Interviewer: How does a small helical protein grip a site that mixes oily methionines with charged side chains? The target is heme oxygenase from Aquimarina intermedia: MLKILKEQTANLHQGVEQSNDAGLIMEHSIGLEAYRNLLQQNLRAYSTIENYINEHSDRLPAQIKQFVSTQKSAVLRKDLAQLSEEYETTEISLKQKPSPMQLIGMLYVIEGSMLGGMMISKHLPKCPALQEIKEHHFFGGDPKVHVARWKSFCATIEASDYNEHDINEAVLGANAAFNVFKQTYETPLVVS

The starting binder has 81 residues: MSRFRRSLRDFFREIIQEVIRLIDDDDKDDARDLLDEIIEIADYFSFDSPLAKFLENALDNIDSDSLDEMLQEILRELRRR

Predicted starting complex, target first:
Amino acid sequence: MLKILKEQTANLHQGVEQSNDAGLIMEHSIGLEAYRNLLQQNLRAYSTIENYINEHSDRLPAQIKQFVSTQKSAVLRKDLAQLSEEYETTEISLKQKPSPMQLIGMLYVIEGSMLGGMMISKHLPKCPALQEIKEHHFFGGDPKVHVARWKSFCATIEASDYNEHDINEAVLGANAAFNVFKQTYETPLVVS
Amino acid sequence: MSRFRRSLRDFFREIIQEVIRLIDDDDKDDARDLLDEIIEIADYFSFDSPLAKFLENALDNIDSDSLDEMLQEILRELRRR
Repeated sequence: MLKILKEQTANLHQGVEQSNDAGLIMEHSIGLEAYRNLLQQNLRAYSTIENYINEHSDRLPAQIKQFVSTQKSAVLRKDLAQLSEEYETTEISLKQKPSPMQLIGMLYVIEGSMLGGMMISKHLPKCPALQEIKEHHFFGGDPKVHVARWKSFCATIEASDYNEHDINEAVLGANAAFNVFKQTYETPLVVS
Repeated sequence: MSRFRRSLRDFFREIIQEVIRLIDDDDKDDARDLLDEIIEIADYFSFDSPLAKFLENALDNIDSDSLDEMLQEILRELRRR
């Protein structure tokens, strides 16, 4: 399943990689307002997906429920509260009732997305505009924790057998999650 | 190649250089851990190359006398592009 998921979502995944301002962190050039906007975009995307999965989590197999969490959006809120007293948390509407495999596809996206954290965390200390920020809860997290969680998720998924319909449903869920990220990054807050 | 993909390639160069330093310092446990972590990242972002498979081969040979040359060859391939 995981190989087909990665292959069939590759183009949308690449589009998401190209549409966000995390590259400015990698270049050490991100300004404080751009960083706040990136955190707010991530909060919208992760809270949309996390809350949606949590609302339908009774549909998931017991072994998958351990990965249901709102912690990514929780640490994004901590980071934003540190930078501003007010921030917007409007979610994108996901109105359809998901299949269990669509939820697993959405989990695939948000758990895998944390793997970029090792790269970002090495560059955060080198960003001059961010030097007064005391803690980076979302991007400054330990990459070893995210990799270990990702490996555990992948092992849990691969312990079951999936037919073609199951895999197609997971791809639909993954595409929906990638589209949430893409839509969020393509609609940035106005900064003047 | 996108700006993100260039940054990822530069990141892999930096980490492989760190792995070589750890091996030179006889810190093989730390080198093994770091290789394992970047294999998962390389596999997840496999749009660029079969880098994960090259790194897996290096990890499988962590105790080999040829390990440094294997890692140097990976660095040369990353620098070509």

Designer: It must bury greasy surface without stranding charges. Every structure and shift in binding here is computed, with no measurement to confirm it.

Interviewer: Start with binder phenylalanine 11 to methionine and phenylalanine 45 to serine. Phe11 meets target Met118, Met119 and Lys122; Phe45 meets target His13, Glu17 and Gly116. Stronger or weaker?

Designer: Weaker, by prediction. Met11 keeps only Met119, and Ser45 just grazes Glu17. Losing two rings probably leaves less surface buried.

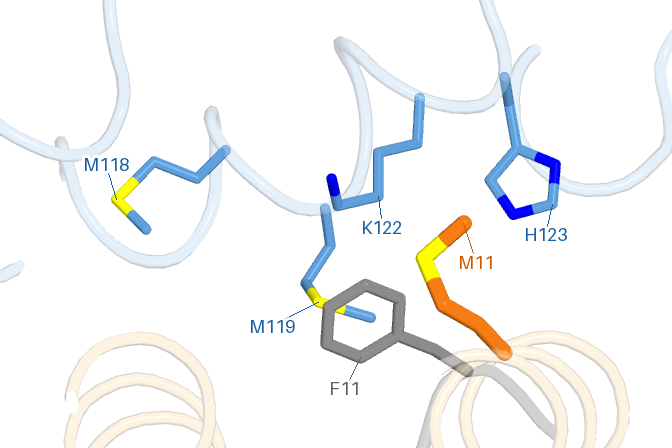
Phenylalanine 11 to methionine near target Met118, Met119 and Lys122, with the old side chain gray, the new orange and target residues blue. Only one of the repeated predictions is pictured each time, with dashes for its possible hydrogen bonds; the text goes by what most predictions agree on, which may be fewer bonds.

Interviewer: Does serine 7 to asparagine with glutamate 37 to glutamine hurt or help? Ser7 touches target Met26, and Glu37 touches target Met118 and Lys144.

Designer: It's predicted to help, and becomes the baseline. Asn7 keeps Met26, while Gln37 keeps Met118 and trades Lys144 for Val147. A neutral amide may suit those oily neighbors, though either substitution could be responsible.

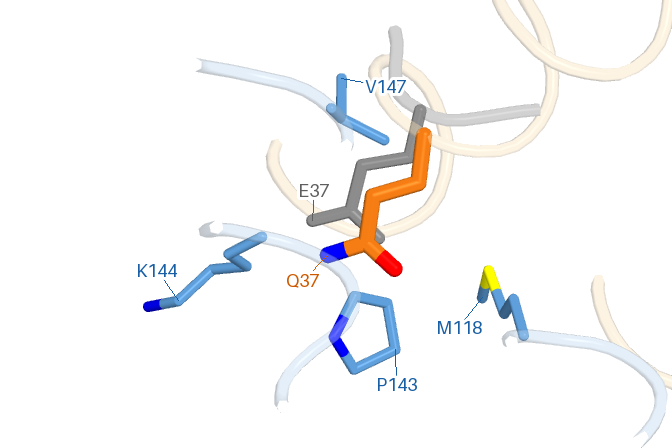
Glutamate 37 to glutamine near target Met118, Lys144 and Val147.

Interviewer: What's the effect of leucine 8 to alanine with isoleucine 15 to leucine? They contact target Met119, and Met118 and Lys122, respectively.

Designer: Negative, as modelled. Ala8 hardly reaches Met119 and Leu15 has no lasting contact, so the first helix probably fits more loosely.

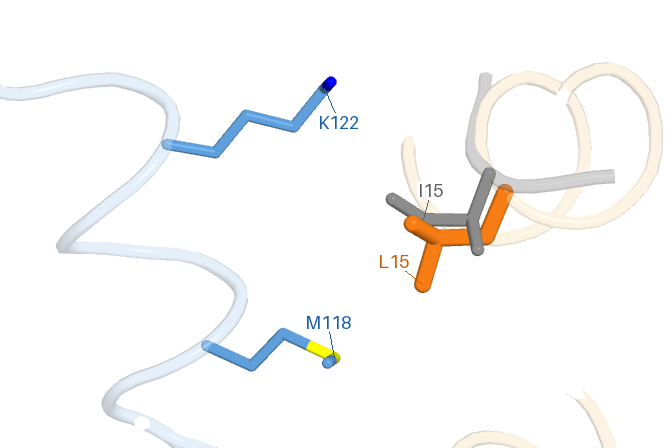
Isoleucine 15 to leucine near target Met118 and Lys122.

Interviewer: Now tyrosine 44 to asparagine and phenylalanine 45 to leucine. Tyr44 lies against target His13, Gly112, Leu115 and Trp150, and Phe45 against His13 and Gly116. Stronger or weaker?

Designer: About equal in the prediction, so the baseline stays. Asn44 retains only Leu115, and Leu45 meets Glu17. Binder Glu40 gains a hydrogen bond to target Trp150, which may offset the losses.

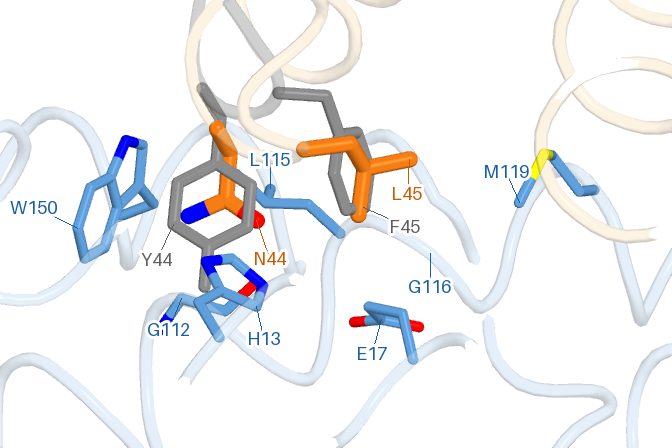
Tyrosine 44 to asparagine and phenylalanine 45 to leucine near target His13, Leu115 and Trp150.

Interviewer: Leu8 touches target Met119, and Phe11 touches both Met118 and Met119. Does leucine 8 to valine with phenylalanine 11 to lysine hurt or help?

Designer: It's expected to hurt. Val8 holds Met119, but Lys11 shifts to target Met26 and His123. I suspect the methionine pair misses its aromatic cover.

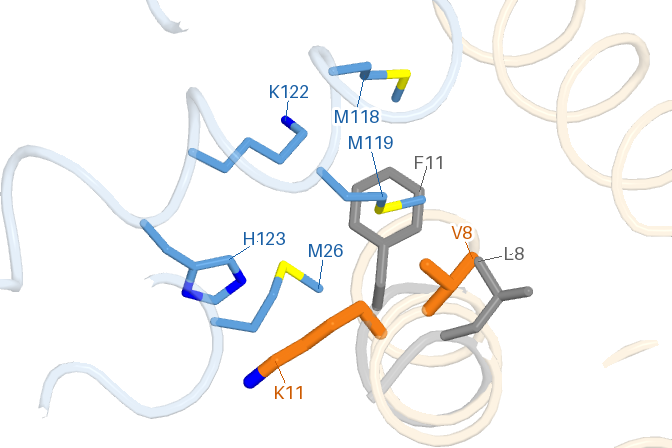
Leucine 8 to valine and phenylalanine 11 to lysine near target Met26, Met119 and His123.

Interviewer: And the effect of leucine 8 to glutamine with tyrosine 44 to serine? Leu8 has target Met119; Tyr44 has His13, Gly112, Leu115 and Trp150.

Designer: Strongly negative, computationally. Gln8 loses its contact and Ser44 keeps only Leu115. The earlier candidate with Asn44 tolerated losing this ring, so weakening both helices together may be the trouble.

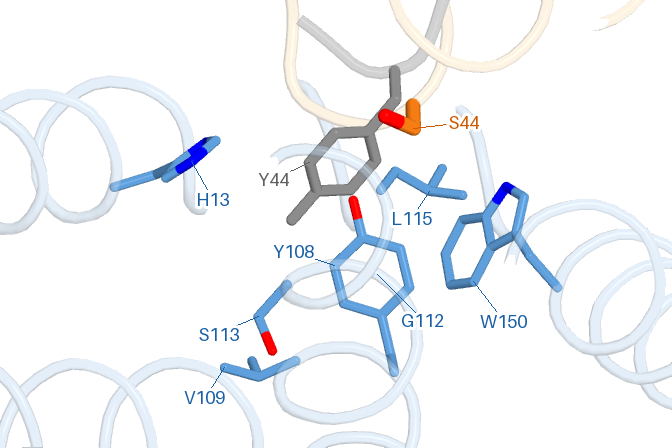
Tyrosine 44 to serine near target His13, Gly112, Leu115 and Trp150.

Interviewer: Take phenylalanine 11 to tryptophan with leucine 34 to phenylalanine. Phe11 covers target Met118 and Met119, while Leu34 brushes Met118. Stronger or weaker?

Designer: Predicted weaker. Trp11 touches only Met119, and Phe34 makes no stable contact. The bulkier side chains may fit poorly around Met118.

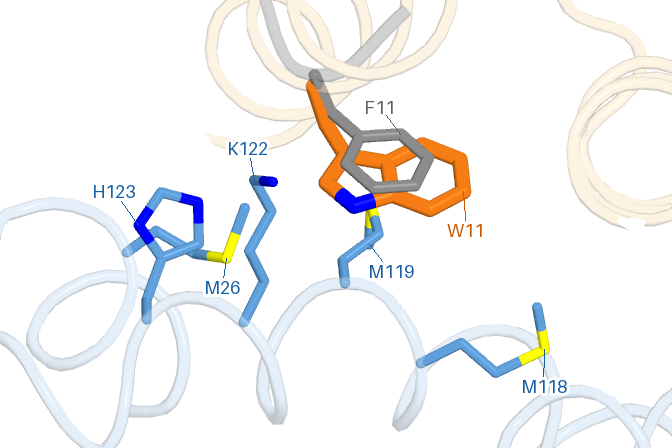
Phenylalanine 11 to tryptophan near target Met118 and Met119.

Interviewer: Does tyrosine 44 to tryptophan with leucine 59 to phenylalanine hurt or help? Tyr44 still meets target His13, Gly112, Leu115 and Trp150; Leu59 is off the interface.

Designer: It helps in the model, giving a new baseline. Trp44 keeps those partners, adds target Tyr108, Ser113 and Phe178, and hydrogen-bonds to His13 and the Gly112 backbone. Binder Glu40 also bonds to Trp150. The larger ring plausibly fills the pocket better, although Phe59, still away from the target, could contribute indirectly.

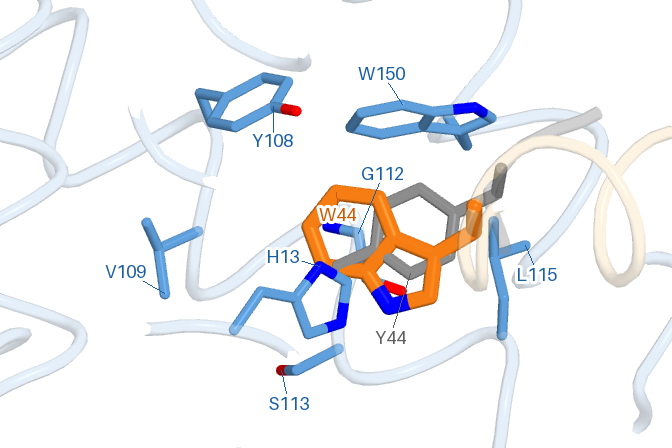
Tyrosine 44 to tryptophan near target His13, Tyr108, Gly112 and Trp150.

Interviewer: Asp36 forms a salt bridge with target Lys151, and Glu56 has no target partner. What's the effect of aspartate 36 to glutamate with glutamate 56 to asparagine?

Designer: Neutral, by prediction, so neither is kept. Glu36 preserves the bridge and adds target Val147; Asn56 stays clear. Either acid seems to serve at 36.

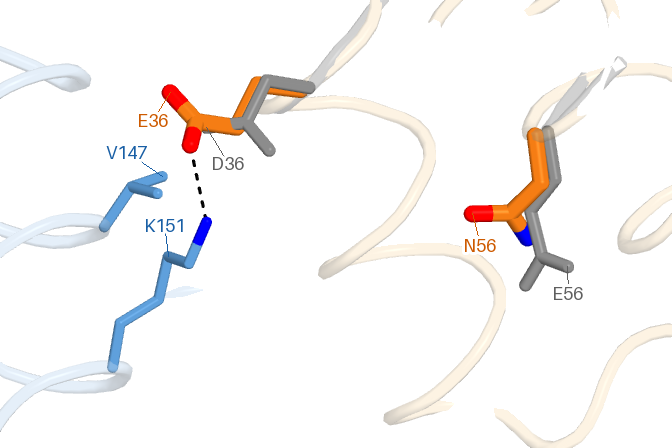
Aspartate 36 to glutamate and glutamate 56 to asparagine, with target Val147 and Lys151.

Interviewer: Consider serine 46 to glutamine with serine 66 to glutamate. Ser46, in a loop, skims target Lys6; Ser66 lies outside the site. Stronger or weaker?

Designer: Neither, as computed, and the baseline holds. Gln46 hydrogen-bonds to the Lys6 backbone, but binder Asp43 loses its backbone hydrogen bond with that lysine, perhaps an even trade. Glu66 makes no contact.

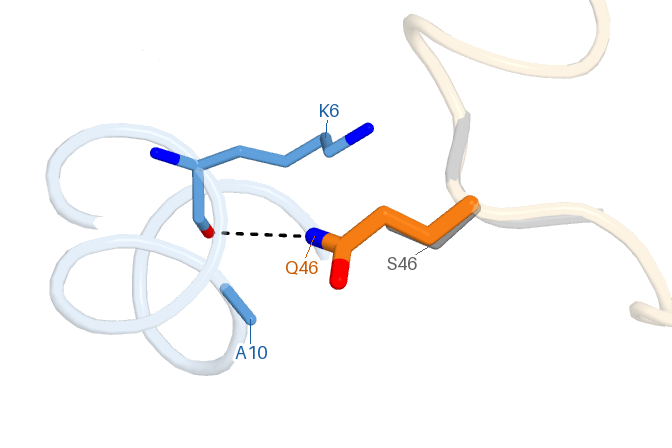
Serine 46 to glutamine near target Lys6 and Ala10.

Interviewer: Does phenylalanine 11 to tyrosine with glutamate 14 to aspartate hurt or help? Phe11 contacts target Met118, Met119 and Lys122; Glu14 grazes Lys122 and His123.

Designer: The prediction says neither, so we keep the baseline. Tyr11 retains Met119 and Lys122, Asp14 falls out of reach, and binder Asn7 gains a hydrogen bond to target Glu27. A similarly sized ring appears acceptable at 11.

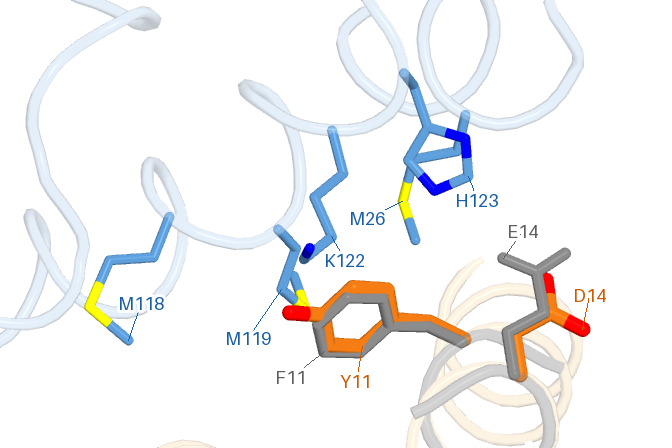
Phenylalanine 11 to tyrosine and glutamate 14 to aspartate near target Met119, Lys122 and His123.

Interviewer: What's the effect of arginine 3 to lysine with aspartate 43 to glutamine? They form salt bridges with target Glu27 and Lys6, respectively.

Designer: Computed as neutral, leaving the baseline unchanged. Lys3 maintains its bridge. Gln43 keeps only the backbone hydrogen bond to Lys6, suggesting that charge pair contributes little.

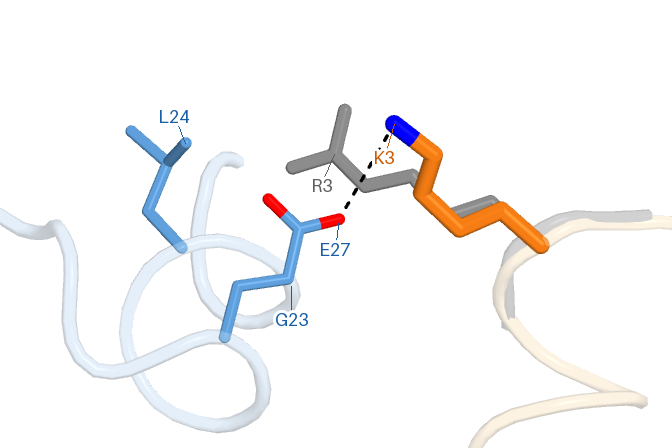
Arginine 3 to lysine near target Glu27.

Interviewer: Now tryptophan 44 to threonine and phenylalanine 45 to tyrosine. Trp44 fills the target pocket around His13 and Trp150; Phe45 meets target Glu17, Gly116 and Met119. Stronger or weaker?

Designer: Much weaker, the model says. Thr44 loses the hydrogen bonds and only skims Lys6, His13 and Leu115. Tyr45 trades Met119 for His13, and binder Arg5 loses its bridge to Glu17. Emptying the pocket is the likeliest cost, though the substitutions aren't separated.

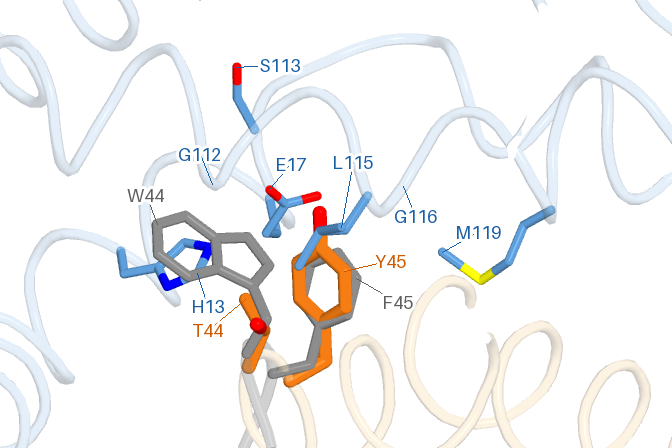
Tryptophan 44 to threonine and phenylalanine 45 to tyrosine near target His13, Glu17 and Leu115.

Interviewer: Does leucine 8 to valine with isoleucine 15 to glutamate hurt or help? Leu8 rests against target Met119, and Ile15 against Met118 and Lys122.

Designer: It's predicted to help, and both enter the baseline. Val8 keeps Met119, while Glu15 forms a salt bridge with Lys122, plausibly a better match for that charge. Val8 also appeared in a weaker candidate, which points toward the glutamate without proving it.

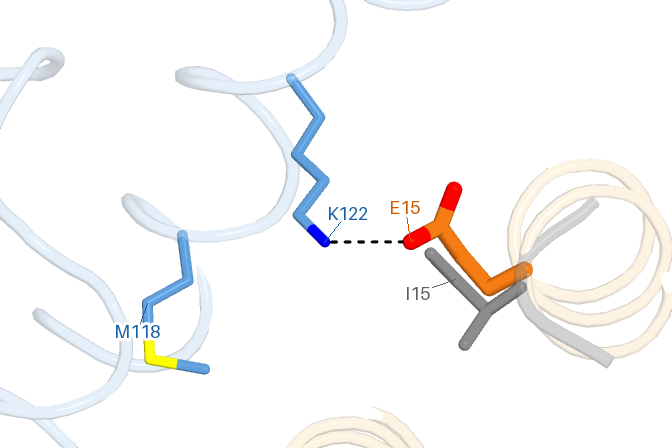
Isoleucine 15 to glutamate near target Met118 and Lys122.

Interviewer: What's the effect of phenylalanine 12 to leucine with aspartate 48 to asparagine? Neither old residue has a lasting target contact.

Designer: Neutral in the prediction, so neither carries forward. Leu12 stays clear, and Asn48 hydrogen-bonds to target Lys6. Binder Glu14 loses a bridge to target Lys126, possibly cancelling that gain.

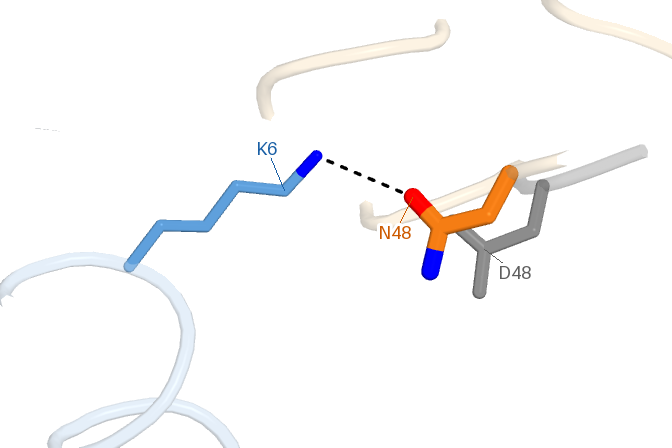
Aspartate 48 to asparagine near target Lys6.

Interviewer: Which design comes out best?

Designer: The one carrying Asn7, Val8, Glu15, Gln37, Trp44 and Phe59. Its modelled interface is confident, and it's predicted to bind far better than the start: MSRFRRNVRDFFREEIQEVIRLIDDDDKDDARDLLDQIIEIADWFSFDSPLAKFLENAFDNIDSDSLDEMLQEILRELRRR

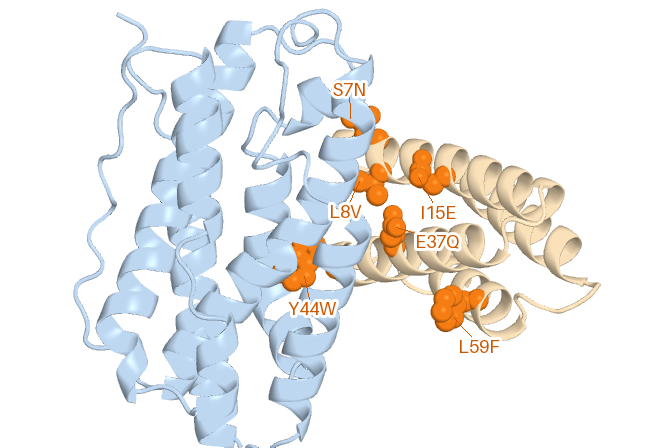
The final complex, with the target pale blue, the binder pale orange and side chains differing from the start as orange spheres.

Interviewer: So what does this target want?

Designer: The predictions favor tryptophan at binder position 44, filling and hydrogen-bonding within the pocket lined by target His13, Gly112 and Trp150. Around target Met118 and Met119, they favor valine or leucine at 8, phenylalanine or tyrosine at 11 and glutamine at 37, with Ile41 and Phe45 completing the cover. At the edges, they favor acids at 15 and 36 facing target Lys122 and Lys151, and a base at 3 facing target Glu27.

Though the evidence comes from paired substitutions, they argue against alanine or glutamine at 8, methionine, lysine or tryptophan at 11, and serine or threonine at 44. Extra hydrogen bonds to target Lys6 bring no evident gain.